Side-chain replacements in a minibinder for a rhodanese-like protein

The starting design is a 67-residue minibinder that meets its target, a rhodanese-like domain-containing protein from Myxococcota, through its first helix, the following loop and its third helix. All structures here are predictions, and effects on binding are inferred by evaluating those models, not by measurement.

Target sequence: MRRLWWVLVFVLVGCGSSIHATGHDPLPDSHRVSGEQAMRLVIRGAILVDVSHHMDYAGRHLQGAINIPITELQERLEELPRDRPIVVYSRDGADAPRADLVLRAAGFDVHLLGTFARWNARDDA

Starting design: SEEEAAFDYLKFLRDNGLYIVEPDGKRPSPAKVRRDFVKHLARKYGLREGRRIVEEYFDRIYRQFLQ

In silico complex, binder last:
Amino acid sequence: MRRLWWVLVFVLVGCGSSIHATGHDPLPDSHRVSGEQAMRLVIRGAILVDVSHHMDYAGRHLQGAINIPITELQERLEELPRDRPIVVYSRDGADAPRADLVLRAAGFDVHLLGTFARWNARDDA
Amino acid sequence: SEEEAAFDYLKFLRDNGLYIVEPDGKRPSPAKVRRDFVKHLARKYGLREGRRIVEEYFDRIYRQFLQ
């Protein structure tokens, strides 16, 4: 009850109004995030999805990430919540861009982290 | 705020290699993690405020990132 300002994070209410030419697709890079931006998303309830092969996931993954290999992703979309942002990555980054496209085409709020290593990169000043 | 404390916690984990799951990975005890995080917050906010933040938020933040 002490904070109401976060209810304005999404302007989805505005989408229903269909106002002039101000409604445009997300910016080309708006869904690509840094490791620290991904951390903030996770704190706010986003789910980490690792689209690597099962063996890569078993060998090393981010804490709390679920594994849905890219080859299974289209068939397993119902396992993912629609009311939470998705942060997608893969071990070496090869499959994450395709996963981003699949998830966006399916209507998910998806954010592309890219690689496992990008989570661990600091935003140096 | 709780979000900033959680963000500081995740950065603390990242910088110590503690947000990675792997077989046979070396991990410090929960008690050591808590103690070191108190020290981290104390450097930023002072000892009294750092301890208060940990007492108020740590258990929820810690549980959030153990699933």
């Amino acid at each position: 009850m002490r904070r109401l300002w976060w209810v304005l994070v999404f302007v989805l209410v505005g989408c229903g109004s269909s106002i002039h030419a101000t409604g445009h697709d997300p910016l080309p890079d708006s869904h690509r995030v840094s490791g620290e931006q991904a951390m903030r998303l996770v704190i706010r309830g986003a789910i980490l999805v690792d689209v690597s092969h099962h063996m890569d996931y078993a060998g090393r993954h981010l804490q709390g990430a679920i594994n849905i290999p890219i080859t299974e992703l289209q068939e397993r979309l119902e396992e993912l919540p629609r009311d939470r942002p998705i942060v997608v990555y893969s071990r070496d980054g090869a499959d994450a861009p395709r996963a981003d496209l699949v998830l966006r085409a399916a209507g998910f709020d998806v954010h592309l982290l890219g690689t496992f290593a990008r989570w661990n990169a600091r935003d140096d000043a | 705020s709780e979000e900033e404390a959680a963000f500081d916690y995740l950065k603390f984990l990242r910088d110590n290699g503690l947000y990675i799951v792997e077989p046979d990975g070396k991990r410090p005890s929960p008690a050591k993690v808590r103690r070191d995080f108190v020290k981290h917050l104390a450097r930023k906010y002072g000892l009294r405020e750092g301890r208060r933040i940990v007492e108020e938020y740590f258990d929820r933040i810690y549980r959030q990132f153990l699933q």

In helix 1, binder Ala6, Phe7 and Leu10 cover a patch around target Met39 and Ile43, while binder Glu3, Glu4 and Arg14 form salt bridges with target Arg44, Arg40 and Glu36, respectively. In the loop, binder Tyr19 and Val21 make backbone hydrogen bonds with target Gln63 and His61. From helix 3, binder Phe65 reaches target Val42 and Ile43.

Every replacement is made in the binder. Each mutant is built from and compared with the parent sequence, meaning the best design up to that point.

What happens with tyrosine in place of Arg14, in helix 1?

Prediction: The effect is strongly negative, and the mutant cannot be placed reliably on the target. Arginine pairs with target Glu36 and lies against target Met39, Asn120 and Arg122. Tyrosine has neither its charge nor its flexibility, which probably explains the loss.

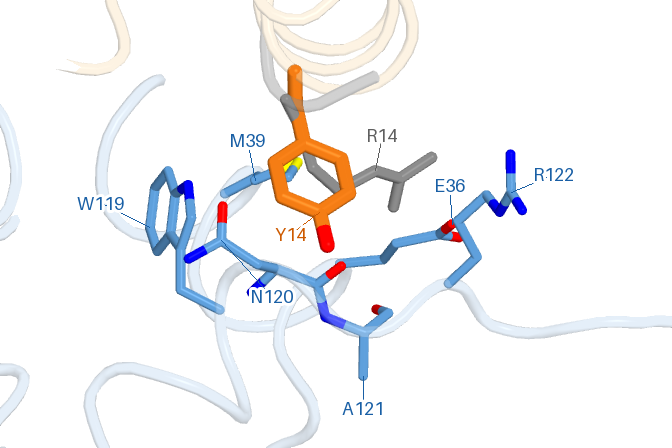
Tyrosine in place of Arg14, overlaid on the parent's pose near target Glu36, Met39 and Arg122, with the old side chain gray, the new one orange and target residues blue. In every panel, a dashed line is a polar contact in that particular model; some don't hold up in repeat predictions, and the text doesn't count them.

How does aspartate in place of Tyr19, in the loop, affect the complex?

Prediction: It destabilizes the complex. Tyrosine contacts target Leu62, Gln63 and Trp119. Aspartate keeps the backbone-to-backbone bond with Gln63 and hydrogen-bonds to Trp119, and binder Glu22 gains a salt bridge with target Arg60. These polar gains apparently cannot repay the lost ring packing.

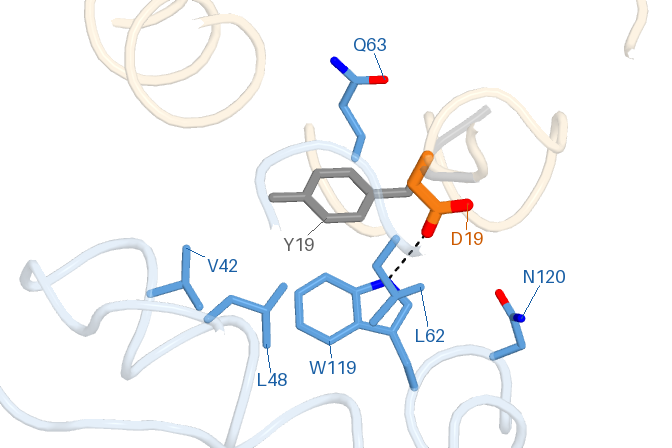
Aspartate in place of Tyr19, with target Leu62, Gln63 and Trp119.

What follows from arginine in place of Lys11, leucine in place of Pro23 and tyrosine in place of Phe65?

Prediction: The effect is negative. Arginine, like lysine, only grazes target Glu36 and Met39, and leucine adds a backbone hydrogen bond to the existing contact with target Gly59. Tyrosine keeps target Val42 but loses target Ile43 and the backbone's bond to target Gln63. That loss is a plausible cause, though it is not isolated.

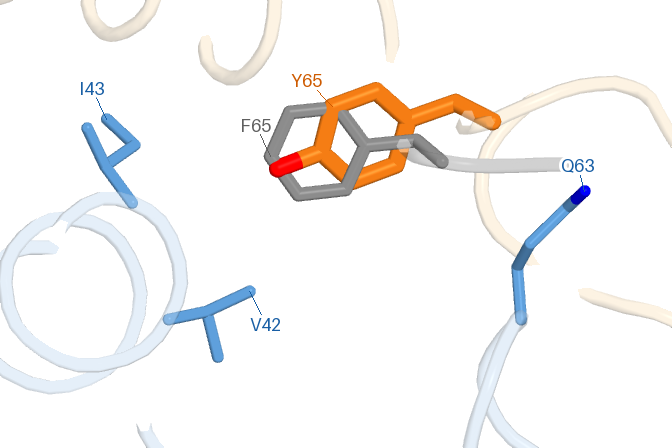
Tyrosine in place of Phe65, with target Val42, Ile43 and Gln63.

How does a mutant fare with glutamine in place of Glu3, asparagine in place of Val21 and serine in place of Arg27?

Prediction: The complex is greatly destabilized, leaving its arrangement uncertain. In the parent, Glu3 pairs with target Arg44, Val21 rests against target His61 and Gln63, and Arg27 hydrogen-bonds to that same glutamine. Removing two charges and making the valine site polar could disturb all of these.

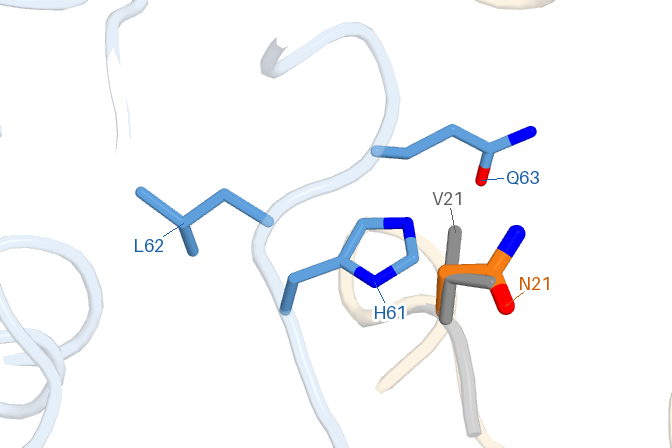
Asparagine in place of Val21, with target His61, Leu62 and Gln63.

What about methionine in place of Glu4, threonine in place of Val21 and aspartate in place of Phe65?

Prediction: A large negative effect results, with no dependable binding geometry. Methionine cannot form the salt bridge to target Arg40, threonine brings a hydroxyl beside target His61, and aspartate offers a charge where a ring met target Val42 and Ile43. Any of them could contribute.

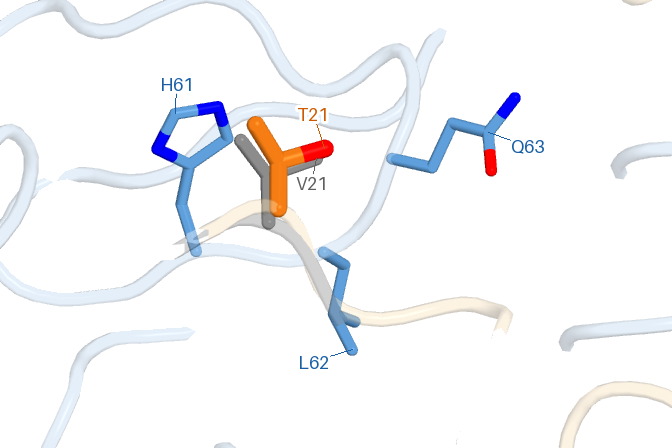
Threonine in place of Val21, with target His61, Leu62 and Gln63.

What does methionine in place of Phe65, in helix 3, do alone?

Prediction: This replacement destabilizes the complex. Methionine is hydrophobic, yet it makes no lasting contact with the target, so the packing against target Val42 and Ile43 and the bond to target Gln63 disappear. A flexible chain seems a poor substitute for the broad ring.

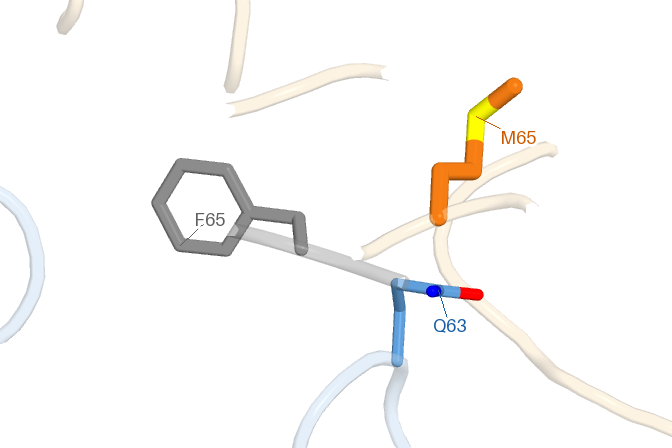
Methionine in place of Phe65, with target Gln63 and the parent overlaid on the mutant's pose.

And leucine in place of Phe65?

Prediction: The effect is negative. Leucine also fails to stay in touch with the target. The two single replacements suggest that reaching target Val42 and Ile43 takes phenylalanine's size and shape as well as its hydrophobicity.

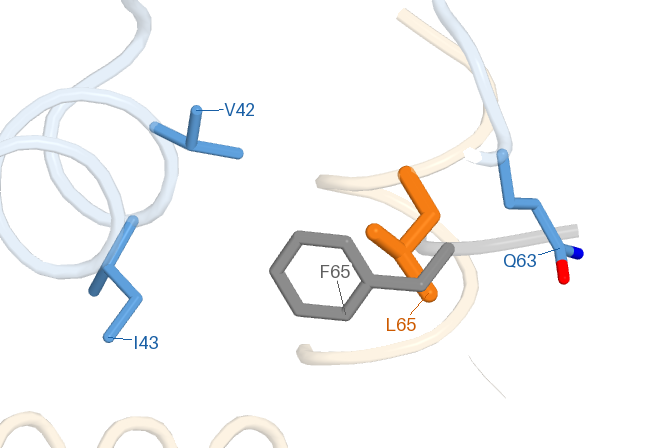
Leucine in place of Phe65, with target Val42, Ile43 and Gln63.

What is the effect of tryptophan in place of Glu3, tryptophan in place of Leu10 and asparagine in place of Arg27?

Prediction: It is strongly negative, and the model settles on no trustworthy complex. Leu10 fits against target Met39 and Ile43, where tryptophan may be too bulky. The charge facing target Arg44 also goes, and asparagine may be too short to reach target Gln63.

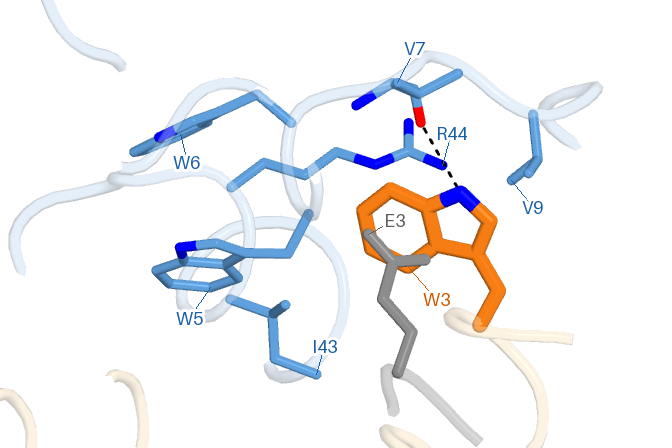
Tryptophan in place of Glu3, with target Trp5, Trp6, Ile43 and Arg44.

How does the loop respond to phenylalanine in place of Tyr19, leucine in place of Ile20 and isoleucine in place of Val21?

Prediction: Together they destabilize the complex. Leu20 still meets target Arg60 and Phe116, Ile21 keeps valine's contacts, and binder Glu22 gains a salt bridge to target Arg60. Phe19 retains target Trp119 and the backbone pairing with target Gln63, but loses its packing against target Leu62 and Gln63 and the side-chain hydrogen bond. The altered neighbors may affect how the ring sits, so phenylalanine cannot be blamed alone.

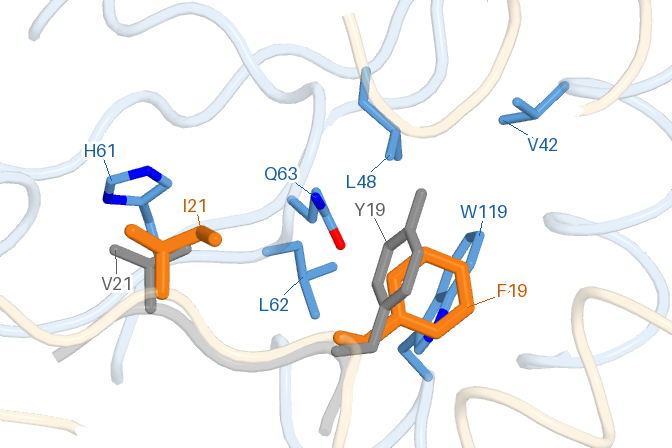
Phenylalanine in place of Tyr19 and isoleucine in place of Val21, with target His61, Leu62, Gln63 and Trp119.

What comes of proline in place of Ala6, proline in place of Lys11 and histidine in place of Leu18?

Prediction: The complex is severely destabilized and cannot be modelled with confidence. Ala6 touches target Ile43, whereas Lys11 and Leu18 only skim the target. Proline lacks the backbone hydrogen that helical bonding requires, so two of them probably distort helix 1.

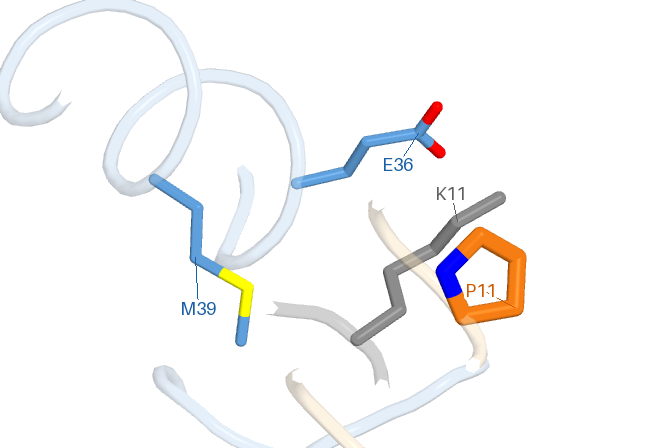
Proline in place of Lys11, with target Glu36 and Met39.

How about arginine in place of Leu10, alanine in place of Lys11 and glutamate in place of Tyr19?

Prediction: The effect is very negative, with no reliable placement. Lys11 has little contact to lose, but the other replacements put charges where the parent presents nonpolar surface to target Met39, Ile43, Leu62 and Trp119. Burying those charges is likely to be costly.

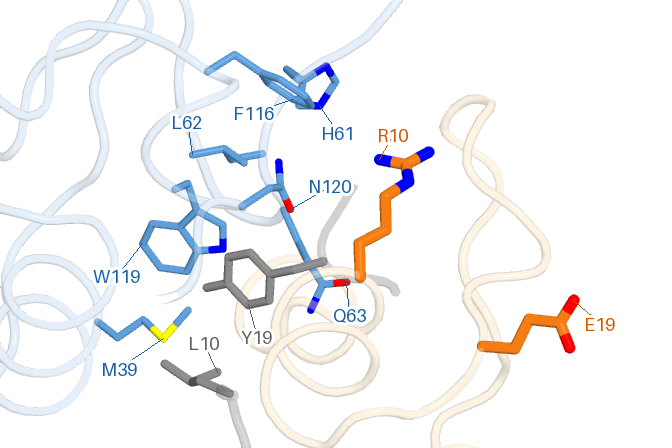
Glutamate in place of Tyr19 and arginine in place of Leu10, overlaid on the parent's pose near target Met39, Leu62 and Trp119.

What results from phenylalanine in place of Ser1, threonine in place of Asp15 and phenylalanine in place of Leu66?

Prediction: The mutant greatly destabilizes the complex, and its position becomes uncertain. In the parent, Ser1 makes no persistent contact, Asp15 just brushes target Arg122, and Leu66 brushes target Gln63. Such marginal contacts do not explain so large a loss.

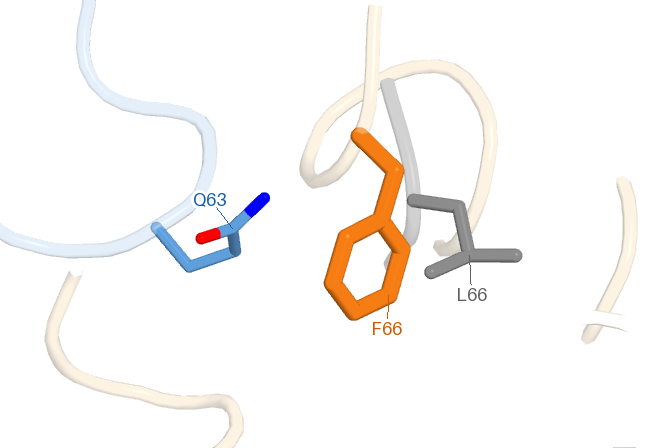
Phenylalanine in place of Leu66, with target Gln63.

What happens with tyrosine in place of Phe7, phenylalanine in place of Leu10 and asparagine in place of Val21?

Prediction: A strongly negative effect leaves no credible binding arrangement. Phe7 nestles among target Glu36, Met39, Arg40 and Ile43, with Leu10 alongside, so enlarging both may crowd the patch. Asparagine at binder position 21 appeared in an earlier heavy loss and could also be responsible.

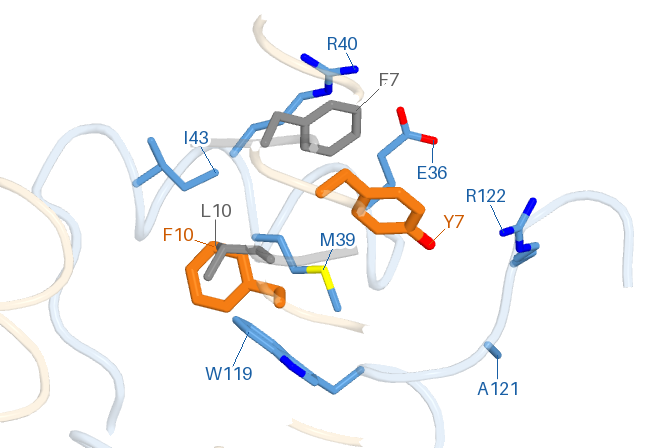
Tyrosine in place of Phe7 and phenylalanine in place of Leu10, with target Glu36, Met39, Arg40 and Ile43.

Where do methionine in place of Arg14, valine in place of Tyr19 and aspartate in place of Ile20 lead?

Prediction: They sharply destabilize the complex, whose structure is left in doubt. The charge that pairs with target Glu36 is removed, along with the ring beside target Trp119, and a carboxylate replaces the hydrocarbon next to target Phe116. Their separate costs are unknown.

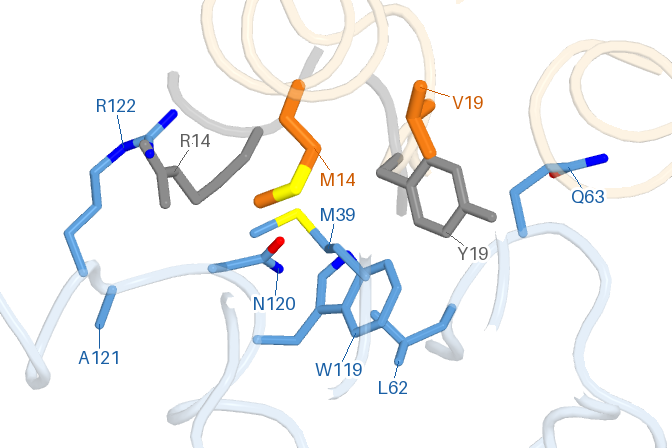
Methionine in place of Arg14 and valine in place of Tyr19, with target Met39, Leu62, Trp119 and Arg122.

What do methionine in place of Leu10, valine in place of Ile20 and proline in place of Phe65 do together?

Prediction: Their effect is negative. Met10 adds target Val42 to leucine's contacts, and Val20 keeps target Arg60 and Phe116. Pro65 holds the bond to target Gln63 but gives up the ring's packing. Binder Arg14 also loses target Arg122, and binder Tyr19 loses target Leu62 and its side-chain hydrogen bond, suggesting a wider shift.

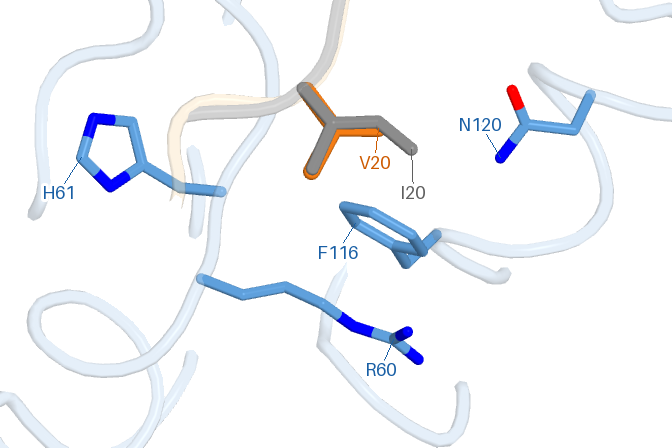
Valine in place of Ile20, with target Arg60 and Phe116.

How does a mutant fare with glutamine in place of Ile20, leucine in place of Ile61 and histidine in place of Gln64?

Prediction: The effect is strongly positive, and this mutant becomes the parent sequence. Gln20 keeps target Phe116 but drops target Arg60. In helix 3, neither Leu61 nor the isoleucine before it engages the target, and His64 loses glutamine's faint contact with target Val42 and Ile43. Binder Tyr19 also loses target Leu62. The contacts do not explain the gain, which might reflect the binder's own shape, and no single replacement can be credited.

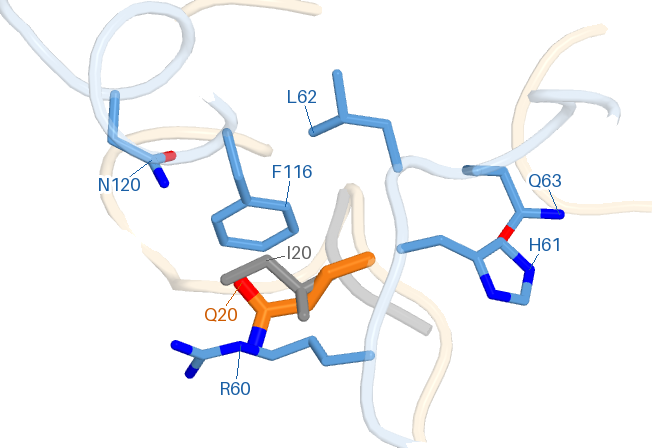
Glutamine in place of Ile20, with target Arg60, His61 and Phe116.

What is the effect of proline in place of Glu3, at the start of helix 1?

Prediction: Proline stabilizes the complex and is carried forward. It trades the salt bridge with target Arg44 for contact with target Phe10. A helix's first turn accommodates proline far better than its middle does, so the new nonpolar contact or a stiffer helix start could account for the gain.

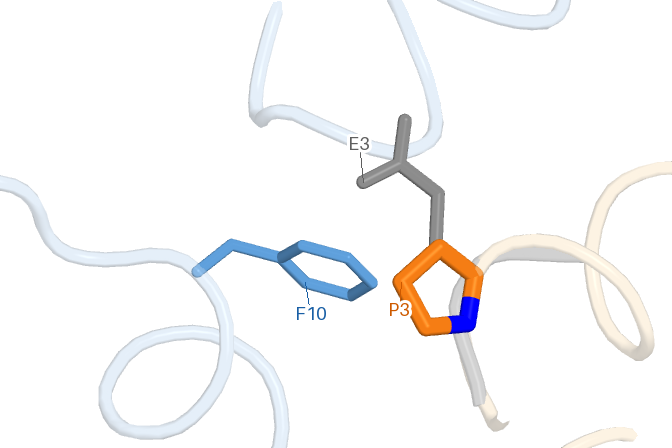
Proline in place of Glu3, with target Phe10 and the parent overlaid on the mutant's pose.

What follows from valine in place of Ala5, phenylalanine in place of Tyr19 and tryptophan in place of His40?

Prediction: The effect is positive, and all three join the parent sequence. Binder positions 5 and 40 stay clear of the target before and after. Phe19 keeps tyrosine's contacts with target Gln63 and Trp119 and adds target Leu48 and Leu62. This fuller hydrophobic fit is a likely contributor, though it is not isolated. The earlier Phe19 mutant had different neighbors, and its parent's tyrosine made a side-chain hydrogen bond that this parent already lacks.

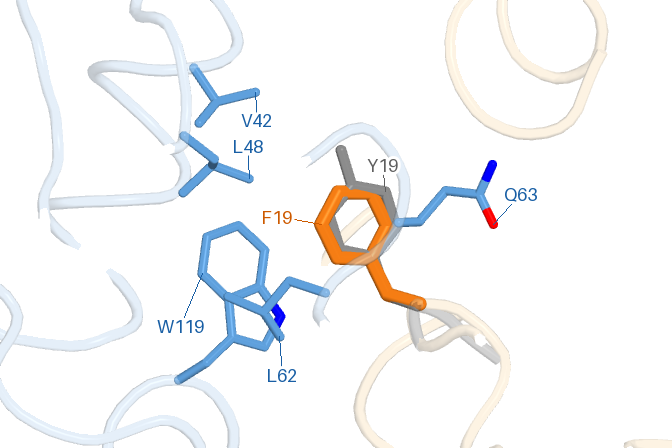
Phenylalanine in place of Tyr19, with target Leu48, Leu62, Gln63 and Trp119.

What happens with tyrosine in place of Phe7, tyrosine in place of Lys11 and glutamine in place of Arg14?

Prediction: The complex is strongly destabilized, with no convincing placement. Glutamine removes a positive charge close to target Arg122, but also forfeits the salt bridge with target Glu36. The tyrosines add a hydroxyl and bulk near target Met39, which may compound the loss.

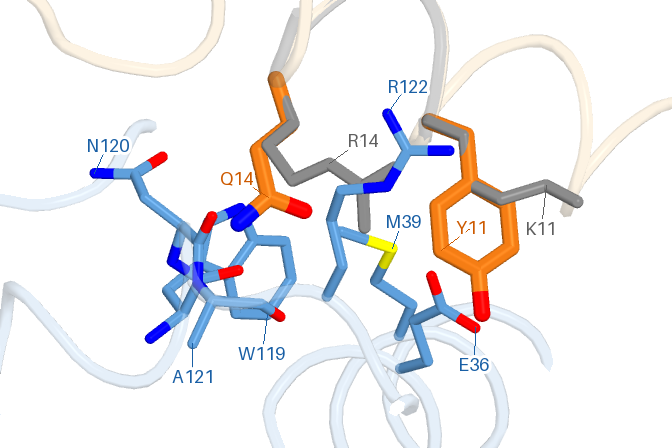
Glutamine in place of Arg14 and tyrosine in place of Lys11, overlaid on the parent's pose near target Glu36, Met39 and Arg122.

The best design overall carries Pro3, Val5, Phe19, Gln20, Trp40, Leu61 and His64. It is predicted to form a much more stable complex than the starting design, and its interface is modelled with confidence.

Final design: SEPEVAFDYLKFLRDNGLFQVEPDGKRPSPAKVRRDFVKWLARKYGLREGRRIVEEYFDRLYRHFLQ

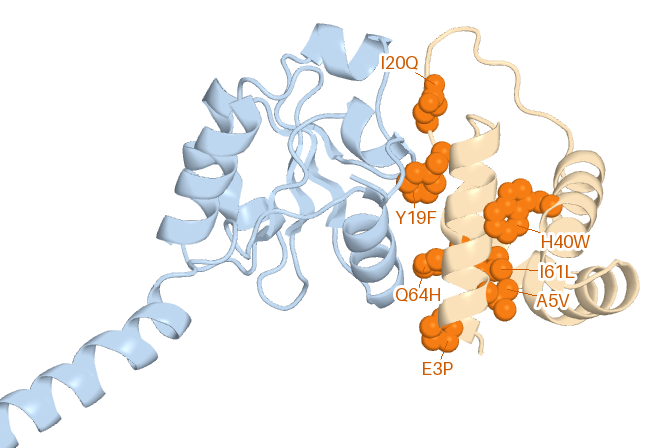
The whole final complex, with the target pale blue, the binder pale orange and side chains that differ from the start as orange spheres.

For this target, the predictions favor a binder whose first helix covers target Met39 and Ile43 with nonpolar Ala6, Phe7 and Leu10, flanked by acidic Glu4 for target Arg40 and basic Arg14 for target Glu36. Arg14 has direct support from a single replacement, while the evidence for the others comes from combined mutants. At binder position 3, proline is favored over the salt bridge.

In the loop, they favor an aromatic ring at binder position 19 against target Leu48, Leu62 and Trp119, with Phe19 and Val21 pairing their backbones with target Gln63 and His61. Binder Gln20 suits target Phe116, Pro23 rests on target Ala58 and Gly59, and Arg27 and Leu66 meet target Gln63. Phenylalanine is preferred at binder position 65, although its initial contacts are not evident in the final model.

The predictions argue against removing the charge of binder Arg14, placing an acid at binder position 19 or exchanging Phe65 for an aliphatic side chain. Less directly, they disfavor bulky or charged residues at binder position 10, polar ones at 21, tyrosine at 7 and proline in the body of helix 1.